# Minibinder design against UPF0102 protein HRU80_04325

Target, UPF0102 protein HRU80_04325 from Ignavibacteriota: MNSGSTKNKGDFGEKMAVDFLEQKGFAIIEKQYRYGKGEIDLIAWHGNTLVFIEVKTRLNLYFGLPEEGITKGKILQIRKTAEAYLHEKKITGTECRFDVVGILKTAEDEYKITHLENAFE

Starting minibinder, 94 residues: MSAYERVFEEGMRKAREARTKREFAAEAKDTLVELMKKPPARGVAQRMMVRLLFSEELEERAERATLDEQIEAFVEAMERMEREAREAERRMRQ

A model of the two together, with the target as the first chain:
């Protein structure tokens, strides 16, 4: 039985993202990596690049003037978590990037997968 | 009119014709996805998409907004993004 809508929705979106990324040649090596209060949904190799990946299933349609501080704070936390991973695994000299995978529900109950490569720095 | 400009203009037109928030949401999403496929609009579209995906705290504002308010905000955003895309295109040609 589905135990909770938020958790089950996250697991479903993550599975779709993993399947999509593996078909594009990504090798997933970590899921839900945590450091302190930070979390990264997926970490993967794509060729010689280590890619930190966030999976998002909700697109907020508020187009008013942005409160960019909120978005920037979340991005900084992801960067710090990625730095912790590199330190923990003693990875140096490796090309890294941050990607976002959006799992976007269409009006016909289908999903569009949108892959934003190098989405932020 | 270039391909990316056509996507902006058609997106705004279709959004104005939406009769429900569900229709508006579908048109807004389609517009953003199509813009990401169109240089020189890709950069500005991707930045908007990242903002919208990471702004979960603003979802309550979207739910409280009327359809007309959502359409107006969307149109204003598209017009600003279109100007930004034209500027980016111009700079790449210098």
């Amino acid at each position: 039985m589905n135990s909770g809508s938020t958790k089950n929705k996250g697991d479903f979106g993550e599975k779709m993202a993993v399947d999509f990324l593996e078909q594009k040649g990504f090798a997933i090596i970590e899921k839900q990596y945590r450091y302190g209060k930070g979390e990264i949904d997926l970490i993967a190799w794509h060729g010689n690049t280590l890619v930190f990946i966030e999976v998002k299933t909700r697109l907020n349609l508020y187009f008013g003037l942005p409160e960019e501080g909120i978005t920037k704070g979340k991005i900084l936390q992801i960067r710090k978590t990625a730095e912790a991973y590199l330190h923990e695994k003693k990875i140096t000299g490796t090309e890294c990037r941050f990607d976002v995978v959006g799992i976007l529900k269409t009006a016909e109950d289908e999903y569009k997968i949108t892959h934003l490569e190098n989405a932020f720095e | 009119m270039s391909a990316y400009e056509r996507v902006f203009e058609e997106g705004m037109r279709k959004a104005r014709e939406a009769r429900t928030k569900r229709e508006f949401a579908a048109e807004a999403k389609d517009t953003l996805v199509e813009l990401m496929k169109k240089p020189p609009a890709r950069g500005v579209a991707q930045r908007m998409m990242v903002r919208l995906l990471f702004s979960e705290e603003l979802e309550e504002r979207a739910e409280r907004a009327t359809l007309d308010e959502q359409i107006e905000a969307f149109v204003e955003a598209m017009e600003r993004m279109e100007r930004e895309a034209r500027e980016a295109e111009r700079r790449m040609r210098q």

The site spanned the target's strands and neighbouring loops. Binder helix 2 reached target Lys112, Thr114 and Leu116 on one strand, while Phe54 of binder helix 3 occupied a pocket lined by target Glu54, Lys56, Ile78, Val100 and Phe120. A target loop set Phe63 among nonpolar side chains from binder helices 2, 3 and 5, and binder helix 4 formed salt bridges with target Arg58 and Lys74.

Nothing was assayed: all structures and effects on binding were predicted by a model. Each variant was made from the best design so far, called the reference, and compared with it. All mutations were in the binder.

## The rim and the Phe120 pocket

The binder carrying p.Arg80Asp roughly matched the starting design in predicted binding. Arg80, on binder helix 5, had only grazed target Leu65, and the shorter aspartate found no lasting partner. Binder Met36 also lost its contact with target Thr114. Tolerance of a charge reversal suggested that position 80 contributed little, and the starting design remained the reference.

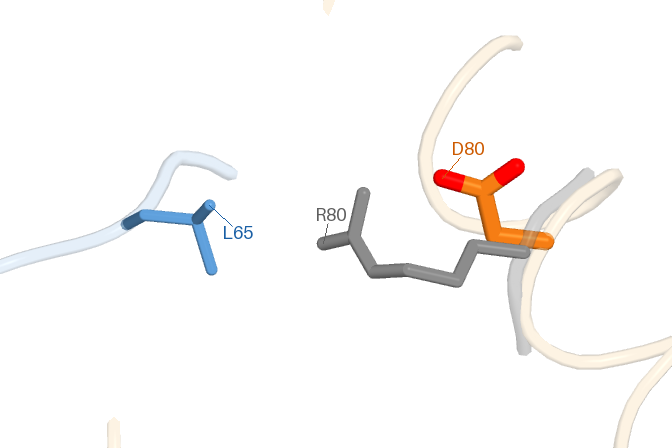
p.Arg80Asp beside target Leu65, with the old side chain gray, the new one orange and target residues blue. The close-ups each come from a single predicted structure, whose polar contacts are dashed; a bond that most other predictions lack is treated as absent in the text.

The p.Phe54Tyr/p.Glu57Asp/p.Leu58Pro mutations made predicted binding far weaker. Binder Phe54 had filled the pocket, whereas Glu57 and Leu58 on helix 4 had only brushed target Ile70 and Tyr62, respectively. The variant could not be placed reliably, so its contacts were unknown. Burying a tyrosine hydroxyl or putting proline in a helix could each have been costly, but neither was isolated. None of the mutations was kept.

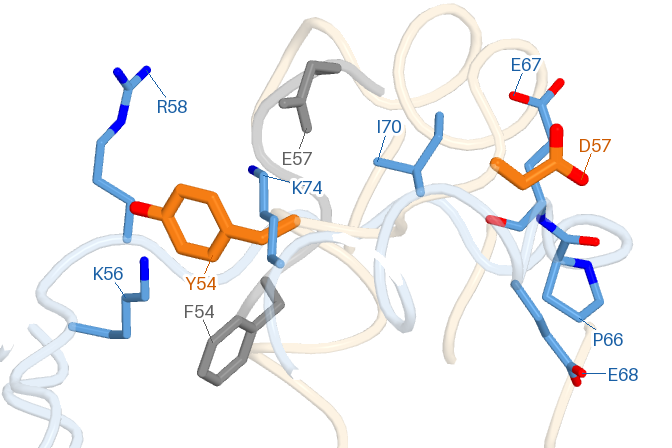
p.Phe54Tyr/p.Glu57Asp laid onto the reference pose, near target Lys56, Arg58, Ile70 and Lys74.

Set against the reference, p.Phe24Asp/p.Val33Ser/p.Phe54Lys was far inferior in modelled binding. On binder helix 2, Phe24 had made no stable target contact and Val33 had just reached target Thr114. No dependable complex emerged, and the variant was dropped. Lysine may have been unsuited to a pocket containing target Val100 and Phe120, although the polar replacements on helix 2 could also have disturbed the binder's fold.

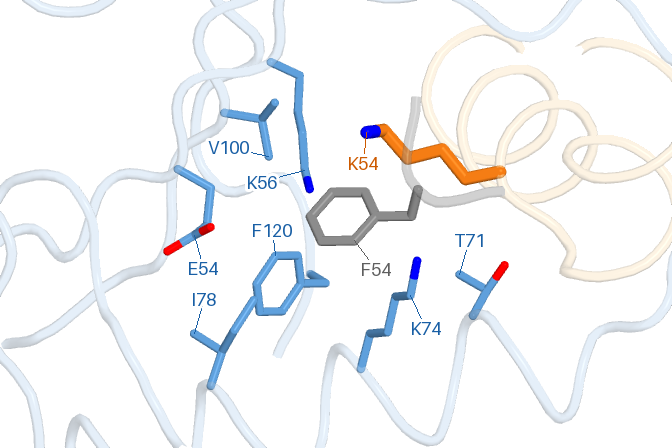
p.Phe54Lys overlaid on the reference pose, among target Glu54, Lys56, Val100 and Phe120.

## The Leu116 strand and the Phe63 loop

Carrying p.Met49Phe, the binder formed a stronger predicted interaction than the reference. Met49 on binder helix 3 had rested against target Leu116, and the phenylalanine covered Thr114 as well. A broad, rigid ring probably suited this strand surface better than a flexible chain. Binder Ala25 and Lys29 gained packing against target Leu104 and Lys112, respectively, although Lys29 lost its hydrogen bond to the target Lys105 backbone. This variant became the reference.

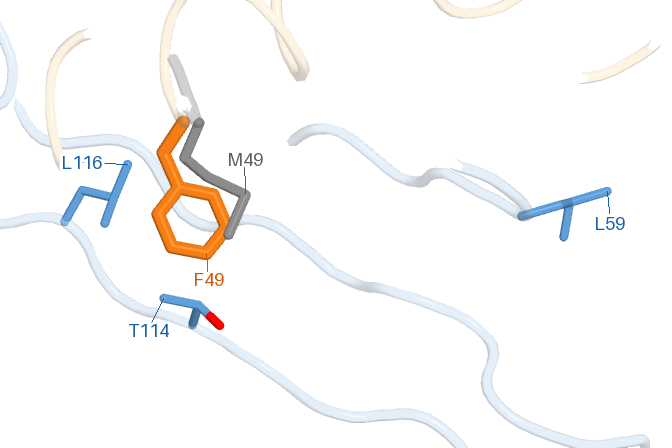
p.Met49Phe with target Leu59, Thr114 and Leu116.

The binder with p.Ser55Ala was predicted to underperform the new reference. Ser55, in the loop between binder helices 3 and 4, had lightly touched target Arg58, and alanine skimmed both Arg58 and Lys74. Farther away, binder Phe24 and Ala25 lost packing against target Phe63 and Leu104 as other contacts formed. The local contacts did not explain the decline, though the hydroxyl may have supported the turn. Serine was retained.

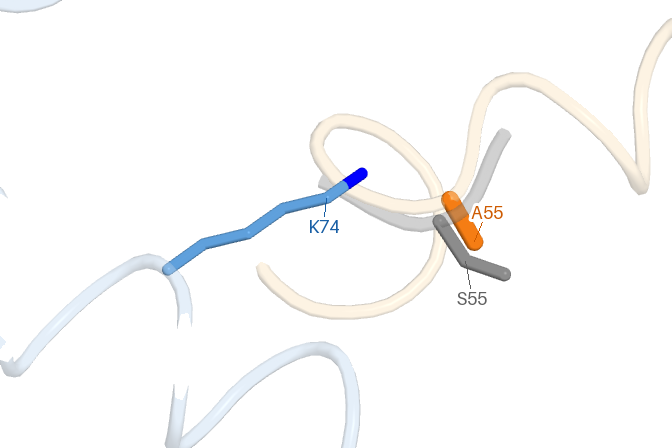
p.Ser55Ala beside target Lys74.

Introducing p.Arg22Ser/p.Ala28Lys/p.Ala73Phe made computed binding much weaker. Binder Ser22 kept little of the arginine's contact with target Thr106. Binder Ala28 had sat against target Phe63, whereas lysine hydrogen-bonded to the backbone of target Leu61 and Tyr62. On helix 5, binder position 73 switched from target Tyr62 to Phe63, and the overall pose shifted. Larger side chains may have crowded the target loop, but no single mutation could be blamed. The set was discarded.

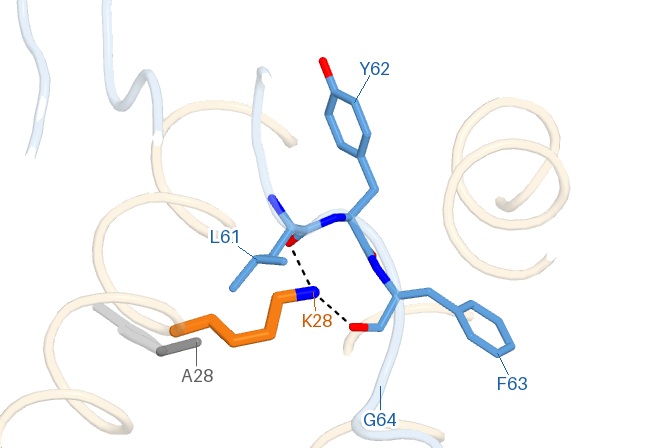
p.Ala28Lys with target Leu61, Tyr62, Phe63 and Gly64.

Compared with the reference, p.Leu52Phe was inferior in predicted binding. Leu52 on binder helix 3 had contacted target Phe63 and made a backbone hydrogen bond to Arg58. The ring spread across target Arg58, Leu61, Tyr62 and Phe63, but that bond disappeared, and binder Met48 and Ala77 lost hold of Phe63. The extra bulk apparently disrupted an existing fit, so leucine stayed.

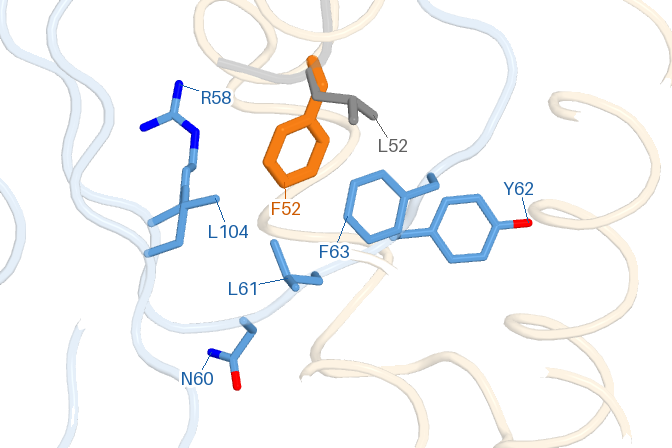
p.Leu52Phe among target Arg58, Leu61, Tyr62 and Phe63.

## Helix 3 along the Phe120 pocket

With p.Gln46Trp, the modelled interaction was far weaker than that of the reference. Binder Gln46 had hydrogen-bonded to the backbone of target Asn118, and the tryptophan variant had no trustworthy placement. A slender amide probably suited this exposed stretch of backbone better than a bulky indole. Glutamine was kept.

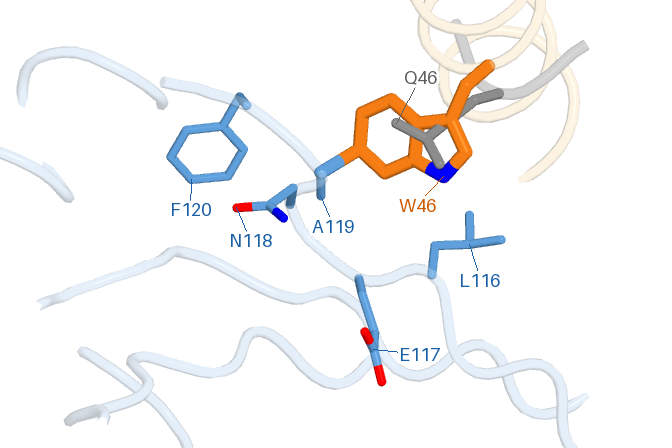
p.Gln46Trp near target Leu116, Glu117, Asn118, Ala119 and Phe120.

The binder carrying p.Phe54Arg fell far short of the reference in predicted binding. Binder Phe54 had lain against target Ile75, Ile78, Val100 and Phe120, as well as Glu54, Lys56 and Thr71. With arginine, the binding arrangement was uncertain, and the mutation was rejected. This isolated change suggested that the pocket needed a nonpolar occupant despite the charged residues in its wall.

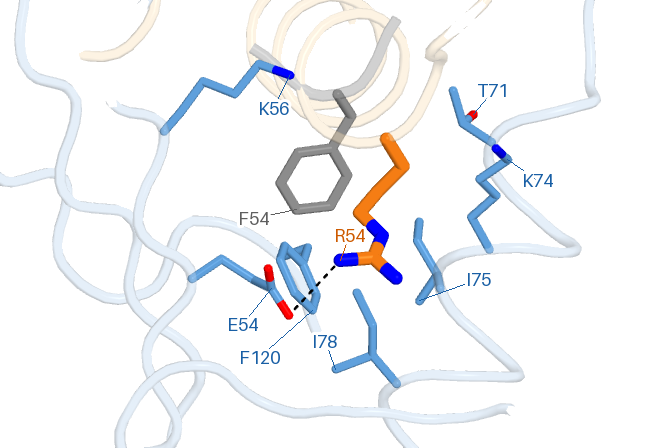
p.Phe54Arg with target Glu54, Lys56, Ile75, Ile78 and Phe120.

Together, p.Ala25Arg/p.Arg51Met/p.Phe54Tyr greatly weakened expected binding. Binder Ala25 had nestled against target Leu61 and Leu104, binder Arg51 against target Pro66, and binder Phe54 in the pocket. The new contacts could not be established, and the reference stood. Both variants containing Tyr54 had fared badly, consistent with an unwelcome hydroxyl, but each carried other mutations that could have been responsible.

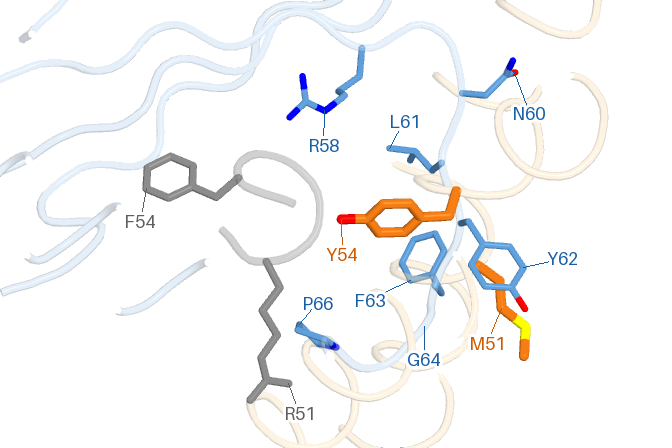
p.Arg51Met/p.Phe54Tyr superimposed on the reference pose, with target Arg58, Leu61, Phe63 and Pro66.

The p.Val50Trp variant proved far inferior to the reference in computed binding. Binder Val50 had only grazed target Thr71, Leu116 and Ala119, while tryptophan pressed against Val100, Ala119 and Phe120. However, binder Phe54 lost target Thr71 and Ile78, and binder Met36 lost target Leu116. Binder Glu57 also came near the like-charged target Glu67. Sitting one helical turn from binder Phe54, the indole may have competed for its pocket. Valine was retained.

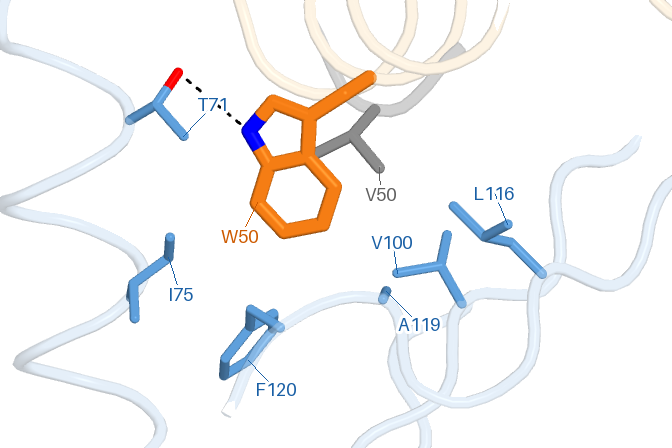
p.Val50Trp among target Thr71, Val100, Ala119 and Phe120.

## The strand face and neighbouring contacts

Carrying p.Lys29Arg, the binder was predicted to engage the target more strongly than the reference did. Lys29 on binder helix 2 had lain against target Leu104 and Lys112 and hydrogen-bonded to Thr114. Arginine preserved these contacts and added a hydrogen bond to the target Ile113 backbone. Its wider guanidinium group plausibly gained enough to offset the nearby positive charge of target Lys112. Binder Arg61 also gained a hydrogen bond to target Tyr62. The mutation joined p.Met49Phe in the reference.

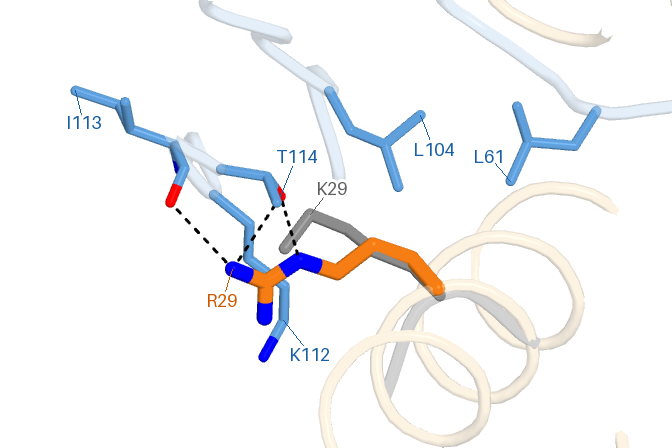
p.Lys29Arg with target Leu104, Lys112, Ile113 and Thr114.

The binder bearing p.Arg29Trp/p.Phe54Leu/p.Leu58Ala outperformed that reference in modelled binding. Binder Trp29 lay across target Leu61, Gly102, Ile103, Leu104, Lys112 and Thr114. It kept the hydrogen bond to Thr114 and gave up the one to Ile113, while removing the positive charge beside Lys112. Binder Leu54 still met target Glu54, Lys56, Thr71 and Phe120, but no longer reached Ile75, Ile78 or Val100, the last of which binder Leu53 picked up.

On helix 4, binder position 58 moved from target Gly64 to Leu65, and binder Glu56 lost its salt bridge to target Lys74. Broader coverage of the strands may have outweighed these losses, although the mutations' separate contributions were unresolved. All three were carried forward.

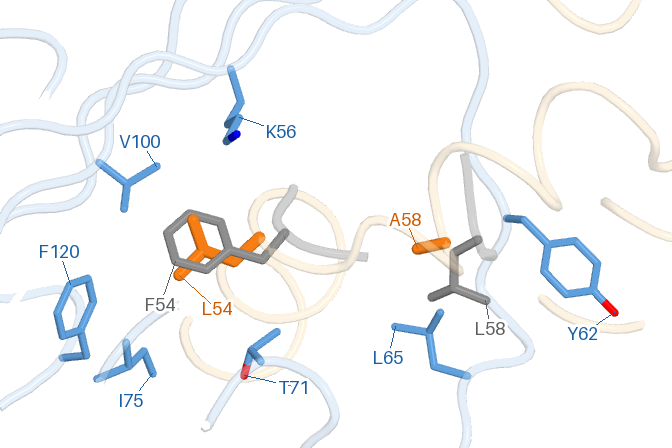
p.Phe54Leu/p.Leu58Ala with target Lys56, Leu65, Thr71 and Phe120.

The p.Ala77Leu mutation made little difference to predicted binding. Ala77 on binder helix 5 already touched target Phe63, and leucine extended to Leu65. Binder Arg51 gained contact with target Pro66 and Glu68, while binder Ala25 lost target Asn60 and Leu61. The gains and losses may have cancelled, and the reference was unchanged.

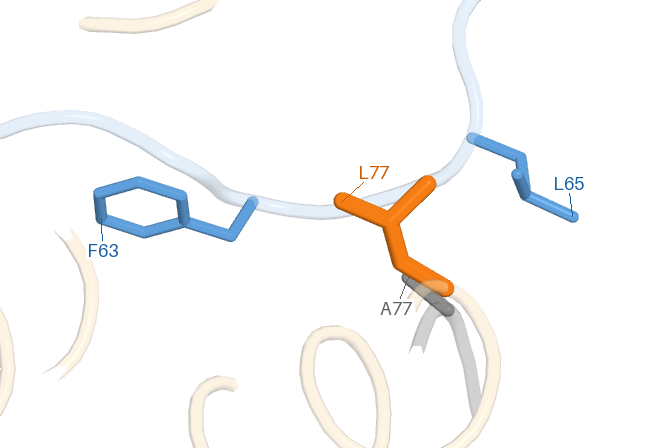
p.Ala77Leu beside target Phe63 and Leu65.

Set against the reference, p.Trp29Phe was nearly indistinguishable in computed binding. The smaller ring kept target Leu104, Lys112 and Thr114 and added Ile113, while giving up Leu61, Gly102, Ile103 and the hydrogen bond to Thr114. Aromatic packing on the central part of this patch therefore seemed sufficient, with the indole's hydrogen bond dispensable. Tryptophan stayed in the reference.

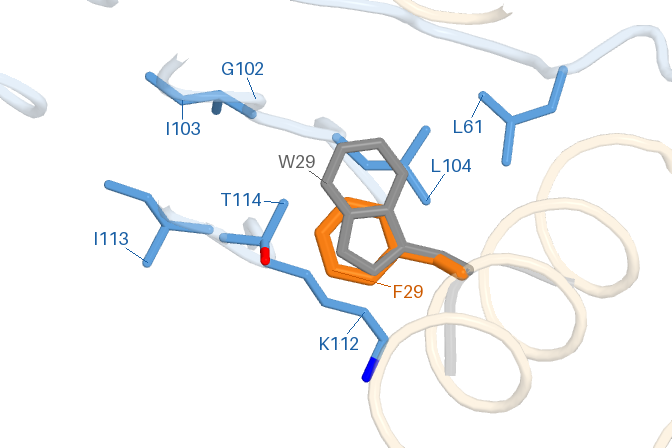
p.Trp29Phe with target Leu104, Lys112, Ile113 and Thr114.

## The loop from Asn60 to Ile70

With p.Glu57Phe, the binder formed a far weaker predicted interaction than the reference. Glu57 on binder helix 4 had leaned on target Ile70, but the variant could not be positioned with any certainty. That contact alone did not explain so large an effect. The position may have needed a side chain comfortable in water, and glutamate was kept.

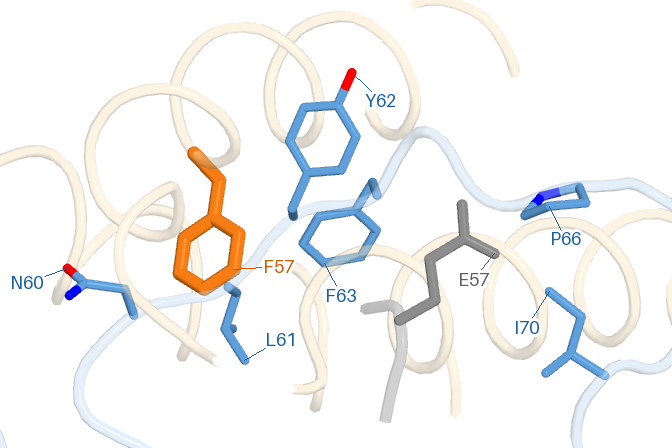
p.Glu57Phe laid onto the reference pose, with target Tyr62, Phe63, Pro66 and Ile70.

The binder carrying p.Met48Glu approximately matched the reference in expected binding. Like methionine, the glutamate on helix 3 rested against target Phe63, and it added a hydrogen bond to the Gly64 backbone. Binder Leu52 meanwhile lost its backbone bond to target Arg58. Glutamate's methylene groups perhaps preserved enough packing to accommodate the charge. The mutation was not adopted.

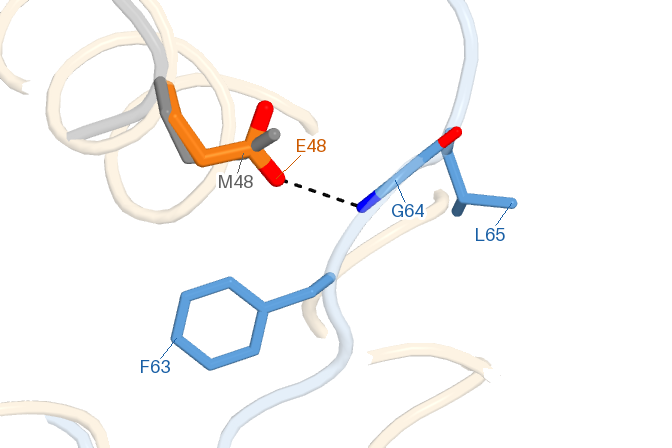
p.Met48Glu beside target Phe63, Gly64 and Leu65.

Introducing p.Ala25Tyr left modelled binding about the same. Ala25 on binder helix 2 had contacted target Asn60, Leu61 and Leu104, and tyrosine retained Asn60 and Leu61. Hydrogen bonds from binder Trp29 to target Thr114 and from binder Arg61 to target Tyr62 disappeared. There seemed to be room for a ring but no net benefit, so alanine remained.

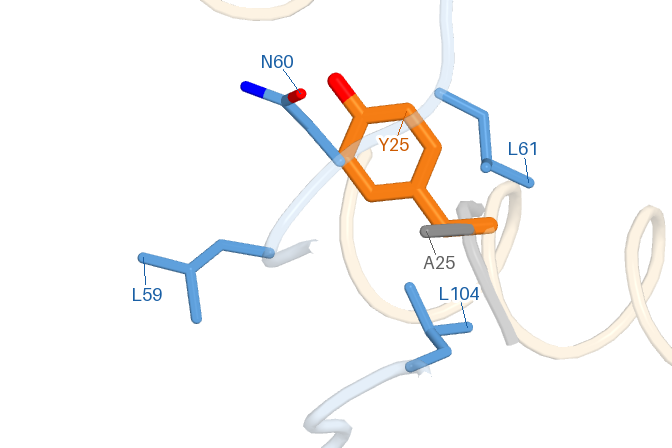
p.Ala25Tyr with target Leu59, Asn60, Leu61 and Leu104.

Compared with the reference, p.Lys21Thr showed essentially the same predicted binding. Lys21 on binder helix 2 had lain against target Asn60, and threonine hydrogen-bonded to it instead, while binder Ala25 lost contact with that residue. This appeared to be an even exchange, and the mutation was not carried forward.

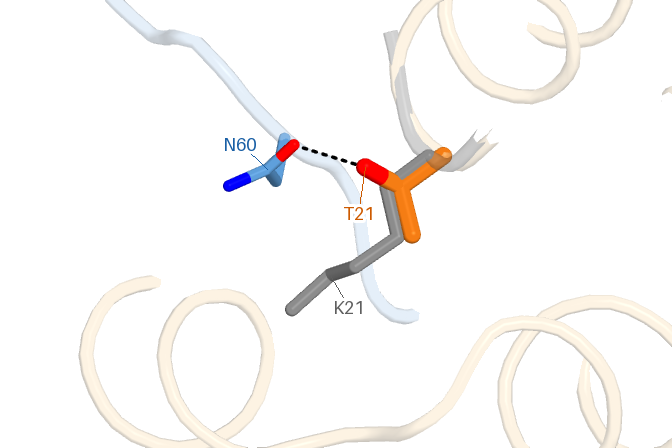
p.Lys21Thr beside target Asn60.

## The whole interface

The best design carried p.Lys29Trp/p.Met49Phe/p.Phe54Leu/p.Leu58Ala relative to the start and was predicted to bind far better, with a confidently modelled interface.

Final minibinder: MSAYERVFEEGMRKAREARTKREFAAEAWDTLVELMKKPPARGVAQRMFVRLLLSEEAEERAERATLDEQIEAFVEAMERMEREAREAERRMRQ

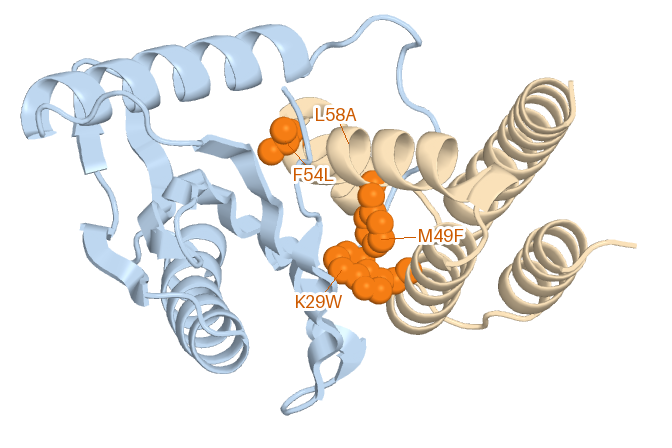
The final complex, with the target pale blue, the binder pale orange and side chains that differ from the start as orange spheres.

On the target's strands, the predictions favored broad, flat side chains. Phenylalanine at binder position 49 covered target Thr114 and Leu116. At binder position 29, facing target Leu104 and Lys112, arginine surpassed lysine, and tryptophan and phenylalanine served about equally in the final background. The target's Phe120 pocket was best served by a nonpolar residue, leucine or phenylalanine, at binder position 54.

Around target Phe63, the predictions favored preserving the nonpolar cradle that included binder Phe24, Ala28, Leu32, Leu52, Phe74 and Met78. The best design also retained binder Gln46 against the target backbone, Ser55 in the turn, Glu57 beside target Ile70 and Glu59 paired with target Arg58. Binder positions 21, 25, 48, 77 and 80 tolerated the replacements tried without a predicted gain.

The predictions argued against arginine at binder position 54 and, less certainly, lysine or tyrosine there. They also disfavored alanine at 55, tryptophan at 46 or 50, and phenylalanine at 52 or 57. At 50 and 52, larger rings made new contacts while displacing established ones, so added bulk appeared useful only where it left the pocket and the cradle intact.